# Nanobody design review: a helix-and-strand surface of GVINP1

The nanobody covers a surface of human interferon-induced very large GTPase 1 (GVINP1) where helices meet a short strand. Hydrophobic side chains fill the middle, with a glutamate-rich stretch on one side and a helix of mixed polar and nonpolar residues on another.

Target sequence: DKRLFVLSILGLQSSGKSTVLNALFGLQFTVSAGKCTQGAYMQLLKVEETFTEELGFDFVLAVDTEGLRAPEHSNKSKDRDNELVTFVIGLANLTLINIFGENPSEMQDILQIVVQAFLRMKQVKIFPSCLFVHQNVGEATATDQTMDGRRRLEQKLDEMAAIAAEQEQCLDVTCFSDVIRFDVNTHVYYFAHLWDGNPPMAPPNPRYSHNVQQLKSRILMTATQESRGNIMKISDVKSRVQ

Starting nanobody: QVQLQESGGGLVQPGSSLRLSCAASGFTFDYYGMHWVRQAPGKGPEWVSSISKSGGYTRYATSVKGRFSISRDNPSKTLYLQMNSLRPEDSAVYYCAAGFVYDSSGHPDYRGQGTQVTVSS

The predicted pose of the binder on its target:
């Protein structure tokens, strides 16, 4: 029976999510493995045989989701998004939260849904890992720019955690770090624009490639740590998704 | 910037030995499994050997098993391929590659520019 590391990605814009998955794995992410639930889409990636004993897993299950709808549309649409996010976060060993561009409304929509889902996981004593990926921002070459962005994200996450804690009546939660293990300095990755200039005349942006390498390294580190106690077998995952 | 630079290729006679090196930079070398892949003119790429991130696990293509030995030195960020008892069919450009997910099409995360090995009398 084969061991499975489950990696999922969530976000409001599916094209940005696919770009991250393609950049991380070097694959045209084609959905051929079949759909296990409404709105979730899965693909198996085989780990090269030489590495499986050291990594502690044999496959990576990449889980992509349909774009989440903005919560201002309806309560019924929000309930469906919350159910999908809760399922995906509960299934995954590591969830990437994809935020595309600098649209404040999109950021707030994503954070609201995600924070509530992680709070619900905490209540049932499930503690998945989480990383934030903020794509298509301006050049992140100056430390002050990234530090200001990190500070703003942390403040927003803490605000959302406090709101969610009041709604769920969780007295022990006052900030996002009370909800999950999180450090804004190590759990947030910023990606520059894919192209340095206007396609097709522009070359690929070298800072985007560097950001991808940094994220790949963190995913691998997280997967290795998870293999020490939290890795499921394929049969167990099939059971849970059916 | 990720860079993989192969060296140590050359023209040798059958039965000779060569040692290839691959200097790596721009990524966390210790986190990646490494590979050697070769490509002869007019043919597709052929996997030669792989080594795990710690160096504790290795694997070889049937055609080179017993003759080639892969190793790595993580402090110096260098990958090696010791090639003994070389044959004319080993003639190819040898590429160093990095990645842990490796499909049948041979697309690793990173690959170098290659070093030419030619075995002929």
């Amino acid at each position: 029976d084969k061991r499975l590391f489950v990696l999922s990605i969530l976000g409001l814009q599916s094209s940005g999510k696919s770009t991250v998955l393609n950049a991380l794995f070097g694959l045209q992410f084609t959905v051929s493995a079949g759909k296990c639930t409404q709105g979730a889409y899965m693909q198996l990636l085989k780990v090269e045989e030489t590495f499986t004993e050291e990594l502690g897993f044999d496959f990576v299950l990449a889980v992509d989701t349909e774009g989440l709808r903005a919560p201002e549309h309806s309560n019924k649409s929000k309930d469906r998004d919350n159910e999908l996010v809760t399922f995906v976060i509960g299934l995954a060993n590591l969830t990437l939260i994809n935020i595309f561009g600098e649209n404040p409304s999109e950021m707030q929509d994503i954070l609201q849904i995600v924070v509530q889902a992680f709070l619900r996981m905490k209540q049932v004593k499930i503690f998945p890992s989480c990383l934030f990926v903020h794509q298509n921002v301006g050049e992140a070459t100056a430390t002050d720019q990234t530090m200001d962005g990190r500070r703003r994200l942390e403040q927003k996450l803490d605000e959302m955690a406090a709101i969610a804690a009041e709604q769920e009546q969780c007295l022990d939660v006052t900030c996002f770090s009370d909800v999950i293990r999180f450090d804004v300095n190590t759990h947030v990755y910023y990606f520059a624009h894919l192209w340095d200039g206007n396609p097709p005349m522009a070359p690929p942006n070298p800072r985007y490639s560097h950001n991808v390498q940094q994220l790949k390294s963190r995913i691998l580190m997280t997967a290795t740590q998870e293999s020490r106690g939290n890795i499921m077998k394929i049969s167990d995952v099939k059971s849970r998704v059916q | 910037q990720v860079q993989l630079q192969e060296s140590g290729g050359g023209l040798v006679q059958p039965g000779s030995s060569l040692r290839l090196s691959c200097a790596a930079s721009g990524f966390t070398f210790d986190y990646y499994g490494m590979h050697w892949v070769r490509q002869a003119p007019g043919k597709g790429p052929e996997w030669v050997s792989s080594i795990s991130k710690s160096g504790g696990y290795t694997r070889y293509a049937t055609s080179v098993k017993g003759r080639f030995s892969i190793s790595r030195d993580n402090p110096s960020k260098t990958l090696y391929l010791q090639m003994n008892s070389l044959r004319p069919e080993d003639s190819a450009v040898y590429y160093c590659a990095a990645g842990f997910v490796y499909d049948s099409s041979g697309h690793p995360d990173y690959r170098g520019q290659g070093t030419q090995v030619t075995v002929s009398s």

All structures and outcomes here are computed predictions, and no affinity is measured. Numbering is sequential along each chain, not an antibody scheme. Each candidate is compared with the parent sequence, the best design so far.

## Arg59Asn and Phe100Ile

In CDR2, binder Arg59 forms a salt bridge with target Glu48, a hydrogen bond with Thr50 and a contact with Glu49. In CDR3, Phe100 sits among target Val47, Phe51, Leu55, Val60 and Leu220, with a backbone hydrogen bond to Glu48.

With both replaced, predicted affinity is about unchanged, and the parent sequence stays. Asn59 touches only target Thr50. Ile100 keeps the backbone bond and trades target Val47 and Val60 for Phe57. The edits could each be neutral or could offset one another.

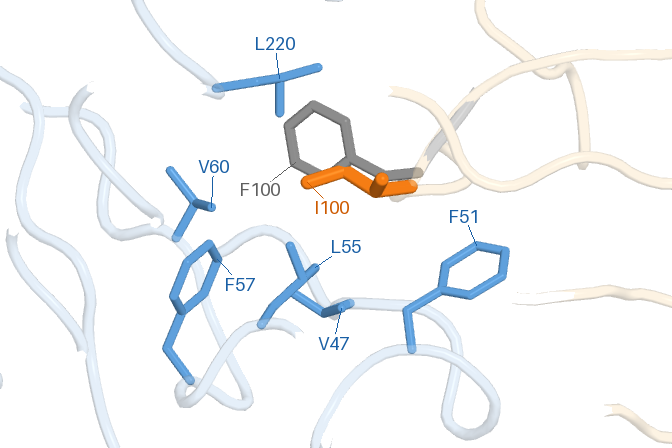
Phe100Ile is shown with the old side chain gray, the new one orange and target residues, including Phe51, Leu55 and Phe57, blue. Dashes in these pictures mark polar contacts in a single prediction; the text counts only contacts that most of the models share.

## Val101Leu and Tyr102Thr

These CDR3 residues make only glancing contacts, Val101 with target Lys46 and Tyr102 with target Glu48. The candidate is a better predicted binder and becomes the parent sequence.

Leu101 reaches target Leu45. Thr102 lies against target Lys46, pairs with it backbone to backbone and makes a further hydrogen bond to its main chain. Threonine favors extended conformations and may help the loop align with the target strand, though neither edit can be credited alone.

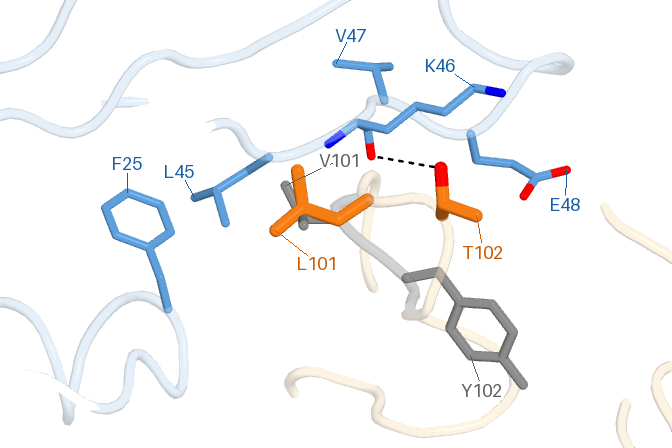
Val101Leu and Tyr102Thr are shown with target Phe25, Leu45, Lys46, Val47 and Glu48.

## Arg59Lys, Thr102Tyr and His107Ser

Binder Arg59 engages target Glu48 and Thr50, and Thr102 pairs with target Lys46, while His107 in CDR3 has no lasting partner. Predicted affinity falls sharply, and the edits are dropped.

No reliable bound arrangement emerges, so new contacts cannot be read. Disturbing two polar anchors at once is a plausible cause.

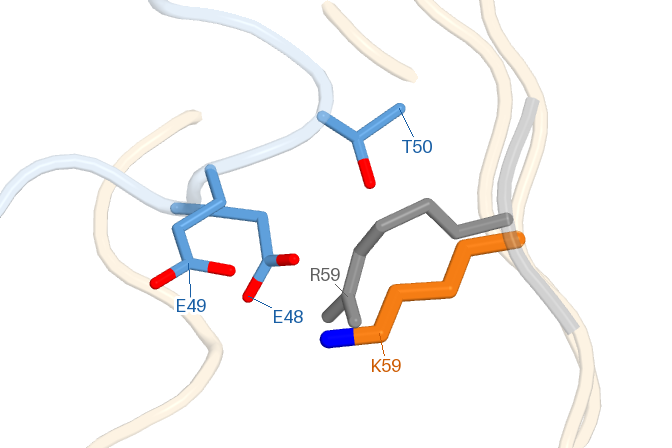
Arg59Lys is shown with target Glu48, Glu49 and Thr50.

## Tyr32Val

Binder Tyr32, in CDR1, rests against target Leu220. With valine there, the candidate ranks slightly lower and is set aside.

Val32 only grazes target Ser217 and Leu220, probably because it is too short. New hydrogen bonds from binder Gly26 to target His210 and from binder Tyr57 to target Glu53 apparently do not compensate.

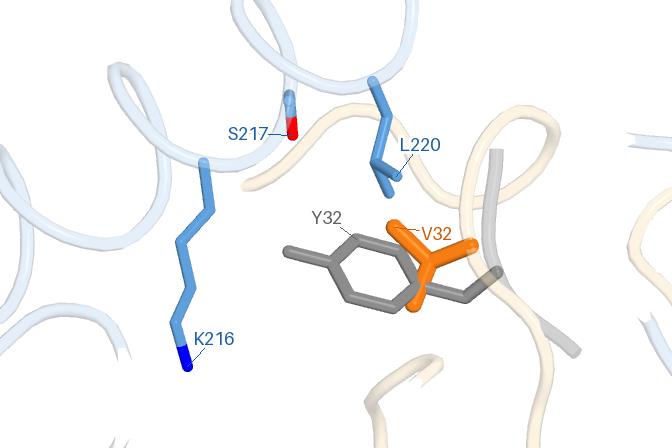
Tyr32Val is shown with target Lys216, Ser217 and Leu220.

## Phe100Ile

This edit now comes alone, replacing the binder ring that contacts target Val47, Phe51, Leu55, Val60 and Leu220. Predicted affinity rises, and Ile100 joins the parent sequence.

Isoleucine nestles among target Phe51, Leu55, Phe57 and Leu220 and retains the backbone bond to Glu48. Binder Ser105 gains a hydrogen bond to the main chain of target Lys46. The compact branched side chain may let CDR3 settle more closely. Earlier, Arg59Asn may have masked this benefit, or the benefit may depend on Leu101 and Thr102.

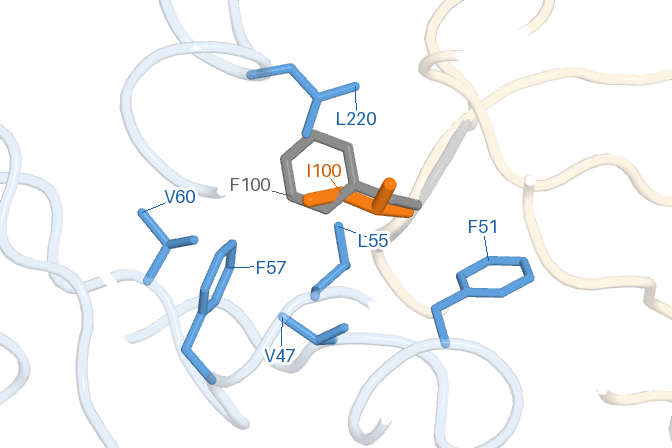
Phe100Ile is shown with target Val47, Phe51, Leu55, Phe57, Val60 and Leu220.

## Ser50Lys

Binder Ser50, in CDR2, is tucked against target Thr50 and Phe51. The lysine candidate is a far poorer predicted binder and is discarded.

Its placement on the target is uncertain. A long, charged side chain probably cannot fit the space that serine occupies.

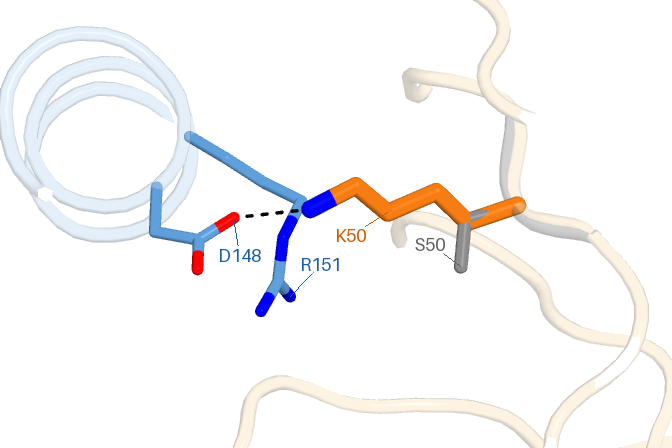
Ser50Lys is shown with target Asp148 and Arg151, with the old binder overlaid on the new pose.

## Glu89Asp

Binder Glu89 is a framework residue without a persistent target contact. Shortening it is predicted to be harmless, but brings no gain and is not kept.

Asp89 preserves the charge and also stays off the target, which likely explains the result. Elsewhere, binder His107 gains a hydrogen bond to the backbone of target Gly26, and binder Asp109 leans on target Lys216.

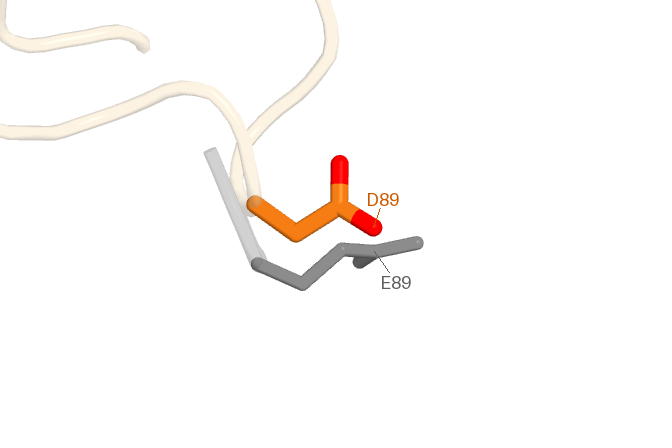
Glu89Asp is shown with no target residue near enough to draw.

## Thr28Glu, Leu101Phe and His107Arg

Binder Thr28, in CDR1, skims target Ser217, Leu101 contacts target Leu45 and Val47, and His107 brushes target Gly26. The candidate ranks about level with the parent sequence, which stays.

Glu28 sits against target Ser217, Phe101 adds target Phe25 and Val60, and Arg107 finds no stable partner. However, binder Tyr31 loses target Ser217, Ile100 loses target Phe57, and Arg59 loses its hydrogen bond to target Thr50. Gains and losses may cancel.

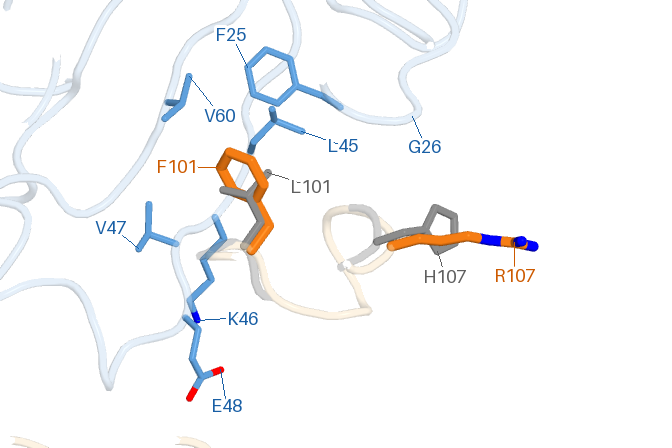
Leu101Phe and His107Arg are shown with target residues including Phe25, Gly26, Leu45, Val47 and Val60.

## Thr28Glu, Asp30Ser and Leu101Phe

Binder Thr28 again starts near target Ser217, and Leu101 against target Leu45 and Val47. Asp30, in CDR1, has no consistent contact. Predicted affinity decreases slightly, and nothing is carried forward.

Glu28 only grazes target Gln213 and Ser217, and Ser30 stays free. Phe101 spreads over target Phe25, Leu45, Lys46, Val47 and Val60. These contacts do not explain the decline.

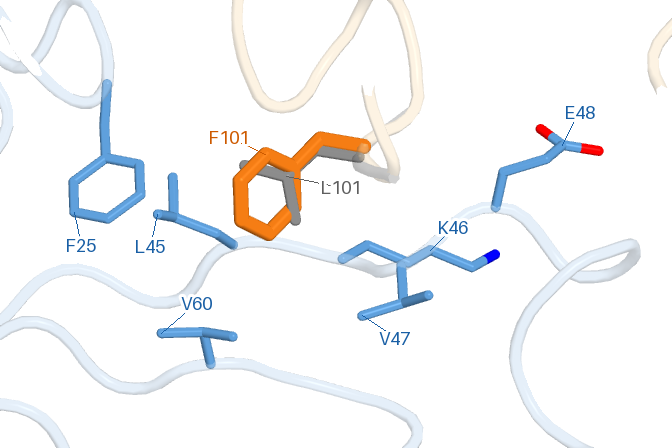
Leu101Phe is shown with target residues including Phe25, Leu45, Lys46, Val47 and Val60.

## Asp30Ser, Arg59Asn and His107Glu

Of these binder residues, Asp30 is free, Arg59 bonds to target Glu48 and Thr50, and His107 lightly touches target Gly26. The combination is predicted to be harmful and is dropped.

The nanobody docks differently, with Asn59 contacting target Leu171 and hydrogen-bonding to its backbone. Ser30 and Glu107 have no lasting partners. Removing a positive anchor beside the acidic stretch may weaken the original arrangement, although Arg59Asn caused no such move in the first candidate.

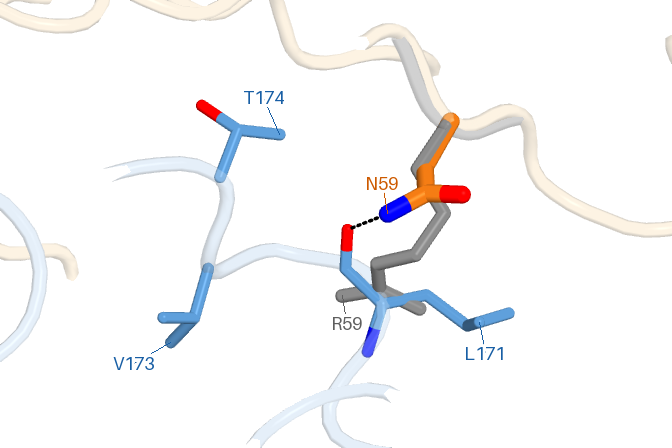
Arg59Asn is shown with target Leu171, Val173 and Thr174, with the old binder overlaid on the new pose.

## Thr28Glu and His107Arg

Binder Thr28 and His107 lie at the rim, just reaching target Ser217 and Gly26, respectively. The candidate ranks slightly higher and becomes the parent sequence.

Glu28 takes over from binder Tyr31 against target Ser217, while Arg107 skims target Phe25 and Gly26. Binder Asp109 gains packing with target Lys216, and Ser52 loses some with target Glu54. No contact clearly explains the gain. The same pair brought none alongside Leu101Phe, suggesting that phenylalanine carries a small cost.

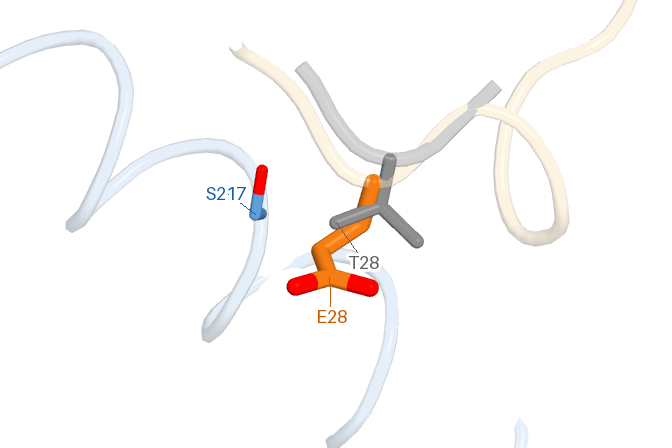
Thr28Glu is shown with target Ser217.

## Asp30Ser, Leu101Phe and Ser104Glu

Binder Leu101 now contacts target Phe25, Leu45 and Val47, whereas binder Asp30 and Ser104, the latter in CDR3, have no regular partners. The candidate is a poorer predicted binder and is not kept.

Phe101 exchanges target Phe25 for Val60, and the other edited residues remain free. Despite gains elsewhere, binder Glu28 loses target Ser217, and Arg59 loses its packing with target Glu49 and hydrogen bond to Thr50. The bulkier ring may shift the interface, but its effect is not isolated.

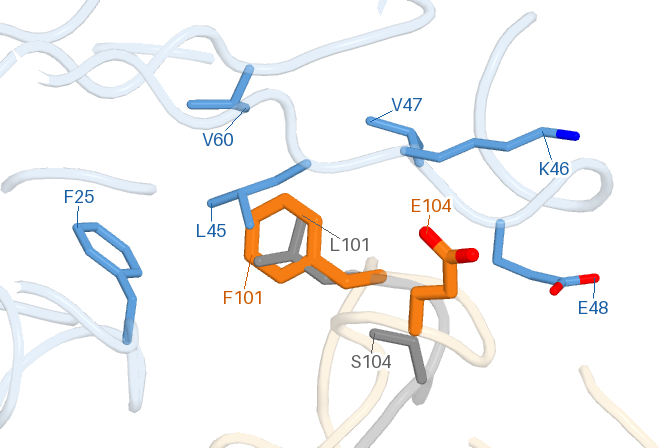
Leu101Phe and Ser104Glu are shown with target residues including Phe25, Leu45, Val47 and Val60.

## Glu28Thr, Thr102Tyr and Arg107Ser

Binder Glu28 rests on target Ser217, Thr102 pairs with target Lys46, and Arg107 grazes target Phe25 and Gly26. Predicted affinity falls, so the parent sequence stands.

Tyr102 loses the backbone pairing and only brushes target Glu48. Thr28 scarcely reaches target Ser217, and Ser107 is free. The lost pairing is a likely contributor, since the starting tyrosine also lacks it.

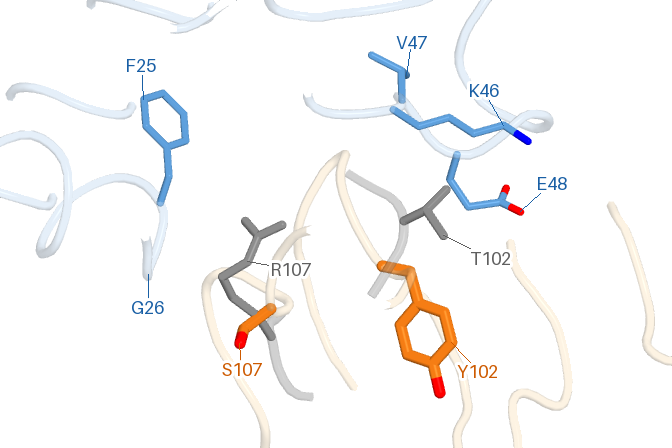
Thr102Tyr and Arg107Ser are shown with target Phe25, Gly26, Lys46, Val47 and Glu48.

## Ser54Lys

Binder Ser54, in CDR2, hydrogen-bonds to target Glu54 through both backbone and side chain. The candidate ranks lower and is set aside.

Lys54 keeps the backbone bond and lies against the glutamate, but lacks the hydroxyl bond and brings positive charge near target Arg228. Binder Arg59 also loses its hydrogen bond to target Thr50. Lost bonds and repulsion probably both contribute.

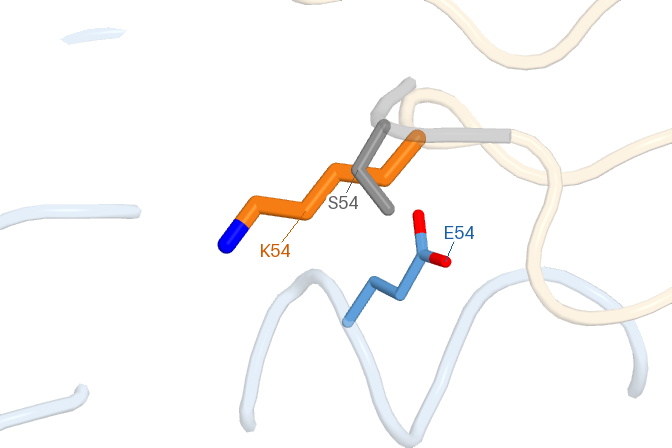
Binder Ser54Lys is shown with target Glu54.

## The resulting design

The best design carries Thr28Glu, Phe100Ile, Val101Leu, Tyr102Thr and His107Arg. It is a far better predicted binder than the start, with moderate confidence in its modelled interface.

Final nanobody: QVQLQESGGGLVQPGSSLRLSCAASGFEFDYYGMHWVRQAPGKGPEWVSSISKSGGYTRYATSVKGRFSISRDNPSKTLYLQMNSLRPEDSAVYYCAAGILTDSSGRPDYRGQGTQVTVSS

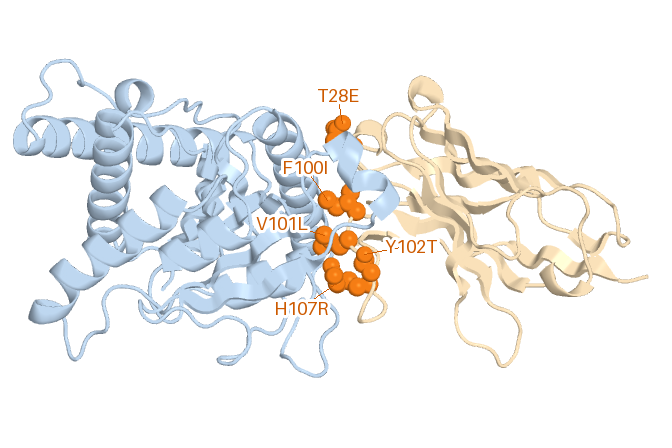
The final complex is shown with the target pale blue, the binder pale orange and side chains that differ from the start as orange spheres.

## What this target wants from a binder

The predictions favor a CDR3 that follows the target strand. Binder Ile100 fills the hydrophobic center and bonds to the backbone of target Glu48, Leu101 covers target Phe25, Leu45 and Val47, and Thr102 pairs with target Lys46.

Around this core, they favor binder Arg59 beside target Glu48 and Glu49, a small residue at binder position 50, and a hydroxyl at position 54 for target Glu54. Along the helix, binder Tyr32 reaches target Leu220, and the unedited Asp109 forms a salt bridge with target Lys216. Binder Glu28 and Arg107 together add a slight predicted benefit.

The predictions disfavor lysine at binder position 54, and strongly so at 50, while valine at 32 costs a little. Candidates that replace Arg59, restore Tyr102 or introduce Phe101 never rank higher, although those edits always come with others.